Designing an antibody Fv against SlyA

The target is the transcriptional regulator SlyA from Methanobrevibacter woesei.

Target sequence: MDNFDEKPFGALLAALKKNQHKFLNDRLKKDDLTTMQAVFLIKIHVQDCCSQKDLADYFYVNKGTVAKYLRDLEDKGFVTRERIPENRRQYKLKCTEKAIDIMATFKEINEEWEQKVGLNELGHDFVEKFRKLTVNSVKLNEEEL

Starting Fv, with each chain numbered sequentially: VH: EVQLQQSGAELVRPGALVKLSCKASGFNIRYAPIHWVKQRPEQGLELIGWILLVFDEIIYDPKFQDKASITADTSSNTAYLQLSSLTSEDTAVYYCARRIRASPAYWGQGTTLTVSS VL: DIKMTQSPSSMSASLGESVTITCKASRDISNMLSWYQQKPWKSPKTLIYYASKLADGVPSRFSGSGSGQDYSLTISSLESDDTATYYCLQGYDSQWTFGSGTKLELK

Predicted starting complex, target first:
Amino acid sequence: MDNFDEKPFGALLAALKKNQHKFLNDRLKKDDLTTMQAVFLIKIHVQDCCSQKDLADYFYVNKGTVAKYLRDLEDKGFVTRERIPENRRQYKLKCTEKAIDIMATFKEINEEWEQKVGLNELGHDFVEKFRKLTVNSVKLNEEEL
Amino acid sequence: EVQLQQSGAELVRPGALVKLSCKASGFNIRYAPIHWVKQRPEQGLELIGWILLVFDEIIYDPKFQDKASITADTSSNTAYLQLSSLTSEDTAVYYCARRIRASPAYWGQGTTLTVSS
Amino acid sequence: DIKMTQSPSSMSASLGESVTITCKASRDISNMLSWYQQKPWKSPKTLIYYASKLADGVPSRFSGSGSGQDYSLTISSLESDDTATYYCLQGYDSQWTFGSGTKLELK
Repeated sequence: MDNFDEKPFGALLAALKKNQHKFLNDRLKKDDLTTMQAVFLIKIHVQDCCSQKDLADYFYVNKGTVAKYLRDLEDKGFVTRERIPENRRQYKLKCTEKAIDIMATFKEINEEWEQKVGLNELGHDFVEKFRKLTVNSVKLNEEEL
Repeated sequence: EVQLQQSGAELVRPGALVKLSCKASGFNIRYAPIHWVKQRPEQGLELIGWILLVFDEIIYDPKFQDKASITADTSSNTAYLQLSSLTSEDTAVYYCARRIRASPAYWGQGTTLTVSS
Repeated sequence: DIKMTQSPSSMSASLGESVTITCKASRDISNMLSWYQQKPWKSPKTLIYYASKLADGVPSRFSGSGSGQDYSLTISSLESDDTATYYCLQGYDSQWTFGSGTKLELK
């Protein structure tokens, strides 16, 4: 068992994410979905007119990898392509109602995880500091483009 | 046990406003879509709309866009349907339903609304 | 939006017979179709989801089939308790669409 008392912040962050994903993946297995696939679906659902390029840019992965993931999600009935009303030559990605229902379940499982690890006991101030670090990290990567 | 308990029958005058309730038990309405469905006497089922709180989404059928207002309150685990500018066309039974697997799986008992002058 | 054409609108059948009710969607709905039974003065009851999956507590004499745009509900070995109106519903997009209903009466 690892000793976490002396690990730097980056190592703690990686360990936290790894253990969170294990908890979530174990509970999504029956729905034929991984945590990464659920995160992809959520991005598609919440972003208006989400494209393959938007997914590649957001997740820092190449378009070929995105295309492979989307093909699998389409085959499972989670994602479709819809024509954009103003420009019928273009398509946007859209989650099916099947995917929306599973994404709602995923968010419930994640809330259970947050409760069980004691996130609620740490309070709003902890989350705000974490949000500030997240925003700064995103801005740093955008400035280097 | 999953249950949806709807408010009691309403008798109202034309032009009035009514707010119907649907109290859920056995699940958290934040994470399940709740649908409202209208059925006029001896007629079929019509979607009014649905709400999914976890994504802050409310969807209305275009026919009801200016008629209905759907809300929900997680603290009371209750969904609401408000109907405005009531006419005789609004006389119907109104159902709430919890969606699972892209289909309504659990239905409330229905609320009868009568609009009479 | 997606149009659902349900047929027939009504039918009569005898105890022990089998009947089939159909729904046609205006586009491919990828098996996102459900079937409901509604008895007079009662709320609808779910029979079938995902085109062919039987809901909990529903007798196996109810079965669903189909794919793409064309779907069917079959009720085998009809019982008197099966007198009801049956509806299909597409759950493919956010704008649900019900079929118009099929009223089944026992002779």

All structures and binding outcomes here are computed predictions, and none has been measured.

What happens with H:V54N and L:G91Y (H: and L: mark the antibody's heavy and light chains, and target residues have no prefix)?

Result: A large predicted loss. In the parent sequence, H:V54 in CDR-H2 rests against helical A104 and K107, while L:G91 in CDR-L3 grazes E97. The candidate cannot be placed reliably, so neither the polar asparagine nor the bulky tyrosine can be singled out.

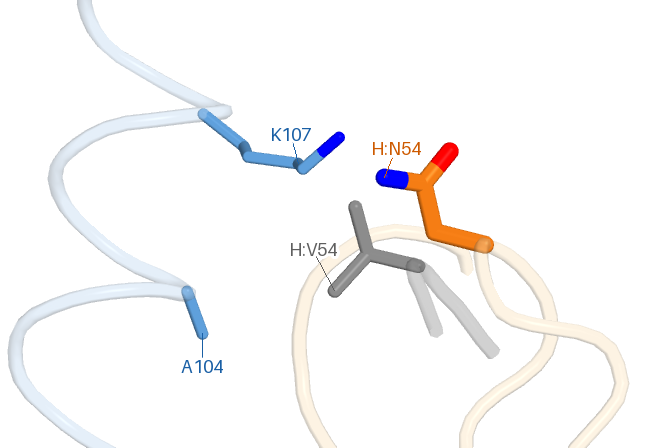
H:V54N is overlaid on the parent's pose near A104 and K107, with the old side chain gray, the new one orange and target residues blue. In every panel, a dashed line is a polar contact in that particular model; some don't hold up in repeat predictions, and the text doesn't count them.

How do L:G91S and L:Y92I fare in CDR-L3?

Result: This candidate is expected to be a stronger binder and becomes the parent sequence. L:S91 still only grazes E97, but L:I92 forms a backbone-to-backbone hydrogen bond with it, where the tyrosine just brushed T80 and E97. L:W96 also gains a hydrogen bond to E97, suggesting that the pair seats the loop better.

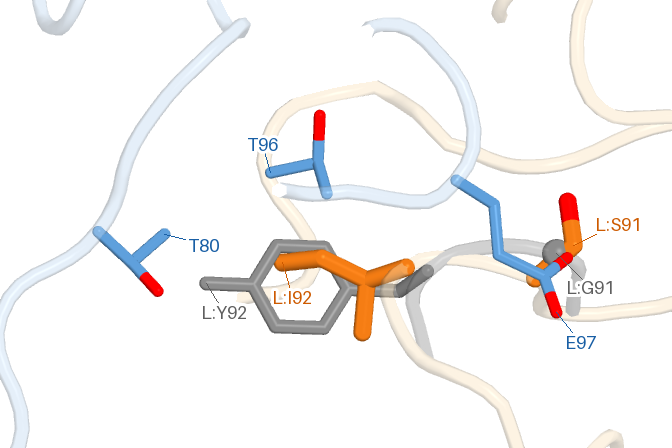
L:Y92I and L:G91S are shown with T80, T96 and E97.

What does L:D93Y do in the same loop?

Result: It brings a predicted gain and is carried forward. The aspartate hardly reached K94 and E97, whereas tyrosine hydrogen-bonds to T80 and lies against K94 and T96. A ring tipped with a hydroxyl seems well suited to this strand-and-loop surface, even though H:F55 loses contact with H45.

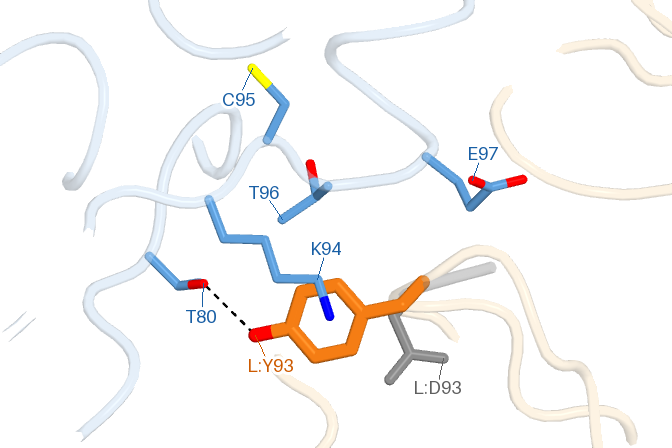
L:D93Y is shown with T80, K94, C95, T96 and E97.

What follows from H:L52P with L:R27K?

Result: The candidate is expected to be a much weaker binder, so the parent stays. Proline gives up the contact that H:L52 in CDR-H2 made with A104, and H:F55 loses A104 too. Position L:27 in CDR-L1 had only skimmed E82, so a disturbed CDR-H2 is the likelier cause, though the mutations are not separated.

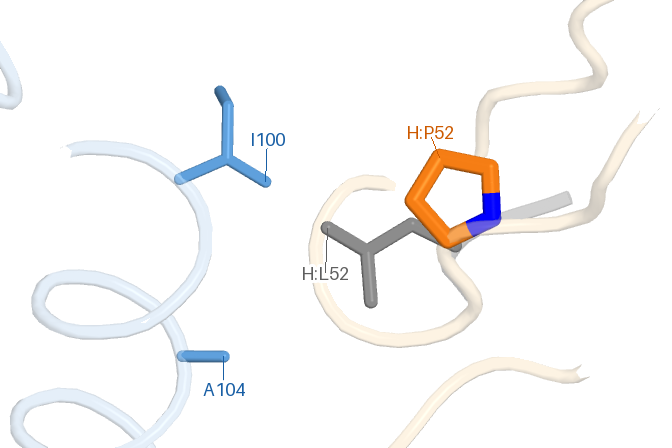
H:L52P is shown with I100 and A104.

How does H:V54L with L:S94Q compare?

Result: The predicted loss is large, and the pair is dropped. H:V54 had fitted against A104 and K107, and L:S94 lay at the fringe of E97. Leucine keeps the hydrophobic character but may be too long here. With no dependable pose and a second mutation present, that remains a guess.

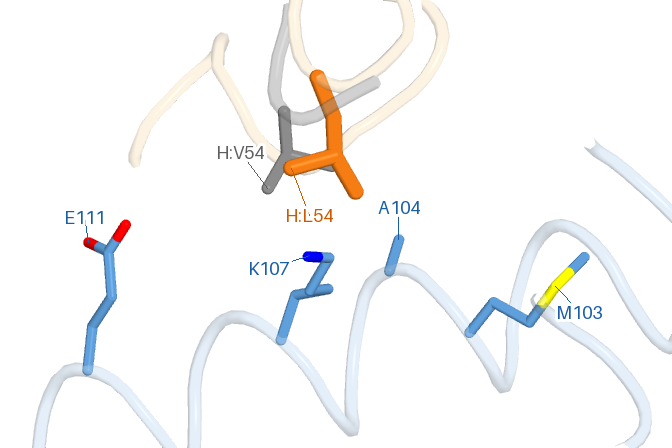
H:V54L is shown with M103, A104, K107 and E111.

What about L:S94G and L:W96H in CDR-L3?

Result: Together they give a predicted gain and enter the parent sequence. Position L:94 stays marginal. L:H96 both presses against E97 and hydrogen-bonds to it, where tryptophan makes only slight contact in this parent's model. The smaller polar ring plausibly suits the carboxylate, although glycine may help by letting the loop adjust.

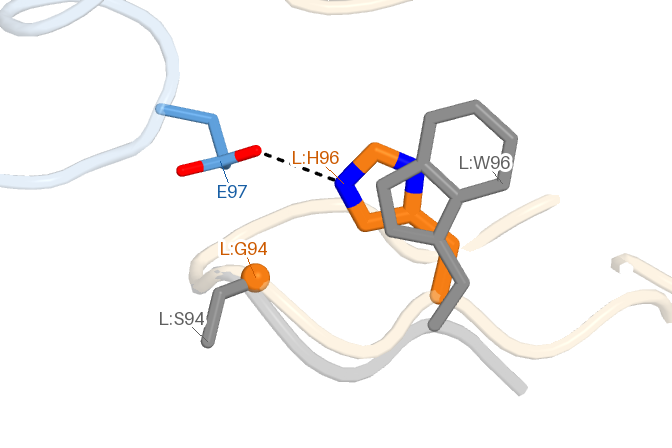
L:W96H and L:S94G are shown with E97.

What comes of H:L52G and L:I92M?

Result: A much weaker binder is expected, and neither mutation is kept. Glycine removes the side chain that covered A104, while methionine replaces the residue whose backbone bonded to E97. No trustworthy pose emerges to show which matters more.

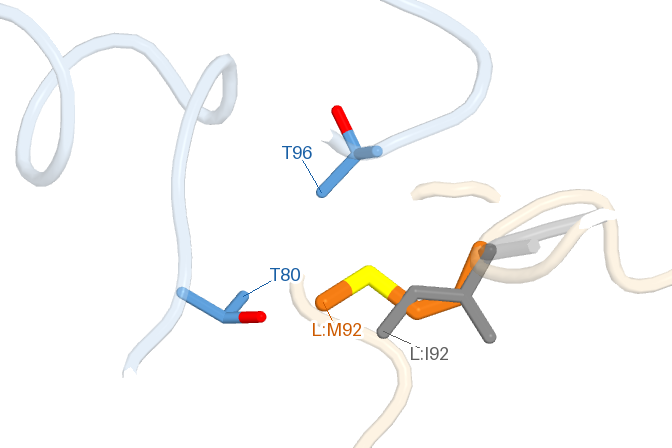
L:I92M is overlaid on the parent's pose near T80 and T96.

What is the effect of H:R101N with L:Y93S?

Result: The pair is set aside as a predicted loss. Position H:101 in CDR-H3 only brushes D101 either way. Serine, however, loses the tyrosine's hydrogen bond to T80 and its contacts with K94, C95 and T96, probably because it is too short. The L:I92 backbone bond and a salt bridge from H:R30 to E111 also disappear.

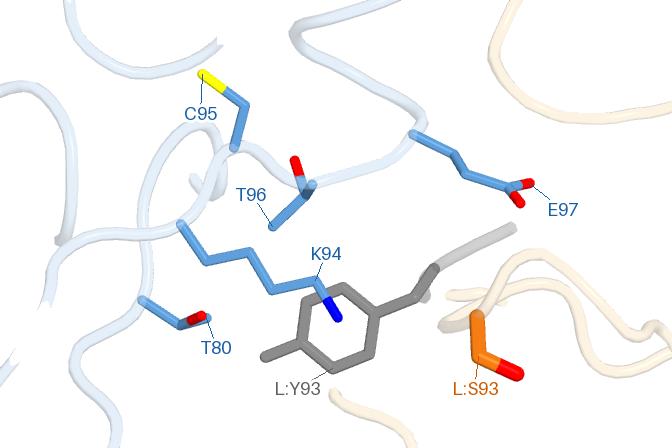
L:Y93S is shown with T80, K94, C95, T96 and E97.

How do L:Y93K and L:G94H perform?

Result: This candidate is expected to bind more weakly and is discarded. Lysine merely grazes E97 and keeps none of the tyrosine's contacts, suggesting that length cannot substitute for the ring. L:H94 adds only a glancing touch on I100, and the H:R30 salt bridge is lost.

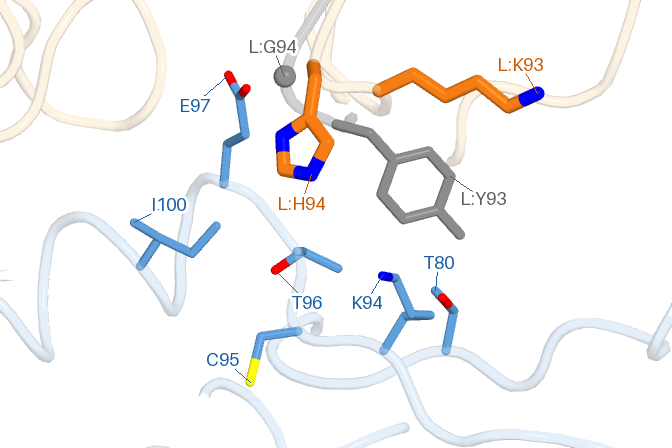
L:Y93K and L:G94H are shown with T80, K94, C95, T96, E97 and I100.

What do L:Y50W and L:Y93T change?

Result: They produce a predicted loss, leaving the parent in place. In CDR-L2, tryptophan leans on K98 as tyrosine did. L:T93 retains K94 but loses T80, C95 and T96, and the H:R30 bridge breaks again. Incomplete coverage of this patch is a plausible cause.

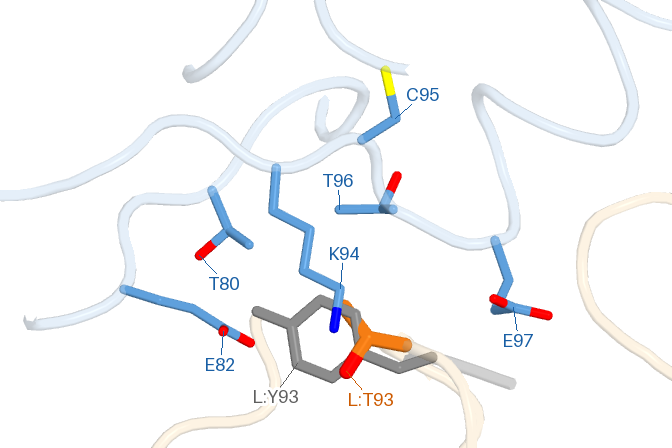
L:Y93T is shown with T80, E82, K94, C95, T96 and E97.

Where do H:R99A and L:S91L lead?

Result: To a large predicted loss, so both are dropped. H:R99 in CDR-H3 formed salt bridges with E97 and D101, one helical turn apart, and alanine makes no lasting contact. The H:A102 backbone bond to D101 also goes, while position L:91 remains peripheral. Losing the positive charge between two acids probably matters most.

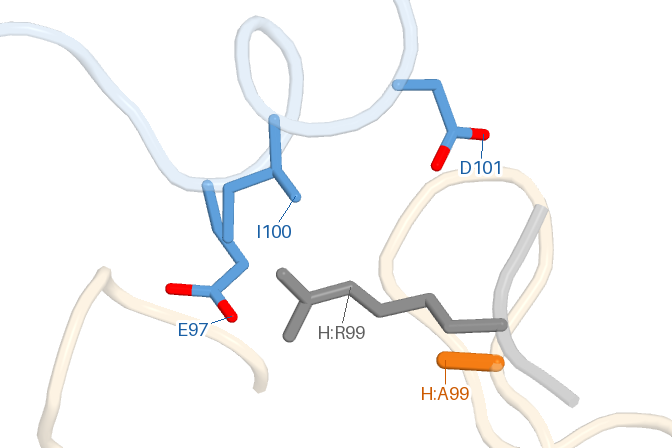
H:R99A is shown with E97, I100 and D101.

What happens with H:F55I and L:R27Y?

Result: A stronger binder is expected, and this becomes the parent sequence. In CDR-H2, phenylalanine touched M103, A104 and K107, while isoleucine keeps only K107. L:Y27 skims E82, where arginine had no stable contact in this parent. Elsewhere, H:W50 now meets I100, and H:R99 and L:M32 settle against E97. The smaller side chain may let the Fv sit differently, but neither mutation's own contacts explain the outcome.

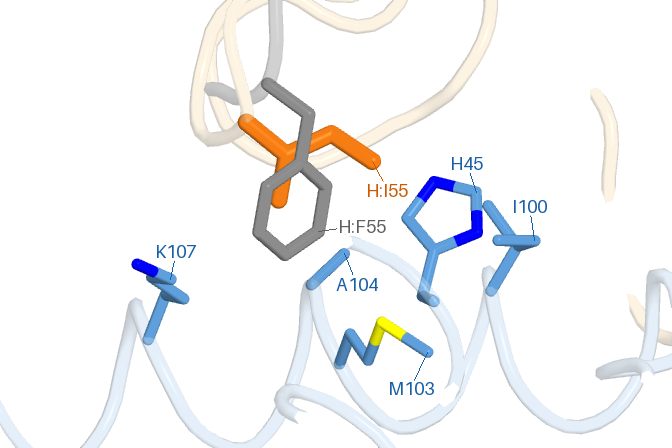
H:F55I is shown with H45, I100, M103, A104 and K107.

How do H:L52F and L:Y27R fare together?

Result: The predicted loss is large, and the parent is retained. Phenylalanine reaches I100 as well as A104, and the restored arginine forms a salt bridge with E82. Yet H:W50 loses I100 and L:H96 no longer lies snugly against E97. The larger ring may displace its neighbors, so added contacts need not mean a better fit.

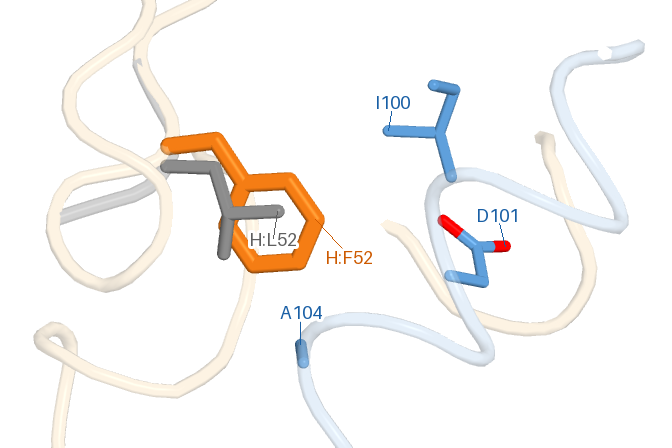
H:L52F is shown with I100, D101 and A104.

What does H:Y31T do in CDR-H1?

Result: It is expected to make a weaker binder and is not adopted. Tyrosine lay along E108 and E111 and hydrogen-bonded to E111. Threonine keeps only E108, apparently lacking the reach to bring its hydroxyl to the next turn of the helix.

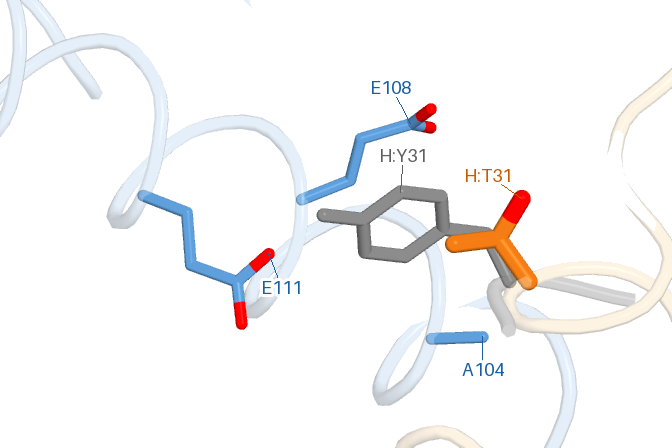
H:Y31T is shown with A104, E108 and E111.

And L:M32Y in CDR-L1?

Result: A predicted loss, so methionine stays. It rested on E97 and K98. Tyrosine keeps K98 and adds hydrogen bonds to T96 and the G77 backbone, but gives up E97. H:R99 also loosens against E97, and L:Y50 loses K98. The rigid ring may crowd a spot that flexible methionine fills comfortably.

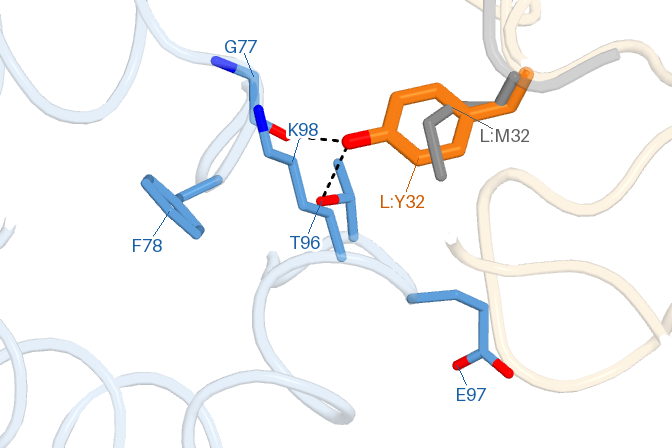
L:M32Y is shown with G77, F78, T96, E97 and K98.

The best design overall carries H:F55I, L:R27Y, L:G91S, L:Y92I, L:D93Y, L:S94G and L:W96H. It shows a large predicted gain over the start, with a confidently modelled interface.

Final sequence: VH: EVQLQQSGAELVRPGALVKLSCKASGFNIRYAPIHWVKQRPEQGLELIGWILLVIDEIIYDPKFQDKASITADTSSNTAYLQLSSLTSEDTAVYYCARRIRASPAYWGQGTTLTVSS VL: DIKMTQSPSSMSASLGESVTITCKASYDISNMLSWYQQKPWKSPKTLIYYASKLADGVPSRFSGSGSGQDYSLTISSLESDDTATYYCLQSIYGQHTFGSGTKLELK

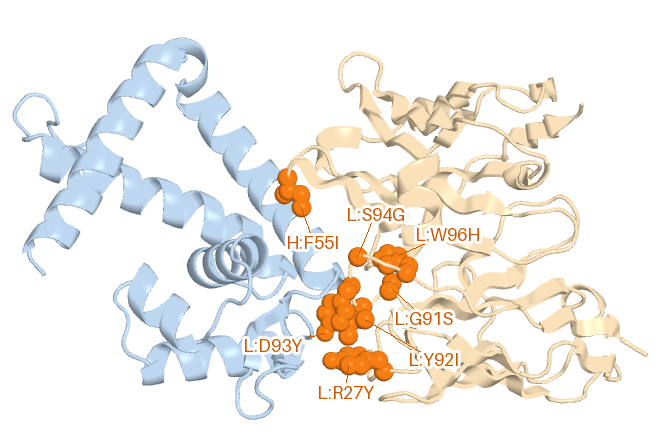
The final complex has the target in pale blue, the binder in pale orange and the side chains that differ from the start as orange spheres.

The predictions favor a binder that follows the target helix from E97 to E111. At its start, they favor a positive H:R99 bridging E97 and D101, a small polar ring at L:H96, and backbone hydrogen bonds from L:I92 and H:A102. Flexible L:M32 and aromatic L:Y50 cover K98, while H:W50 covers I100. Around A104 and K107, medium-sized aliphatic side chains are preferred at H:52, H:54 and H:55, with H:E57 bonding to nearby H45. Tyrosines serve both flanks: L:Y93 spans T80 and K94 to T96, and H:Y31 joins H:R30 at E111.

The predictions argue against shortening either flanking tyrosine or putting a tyrosine at L:32, even for extra hydrogen bonds. Removing the charge at H:99 and replacing H:L52 or H:V54 also look risky, although each of those mutations appears only alongside another.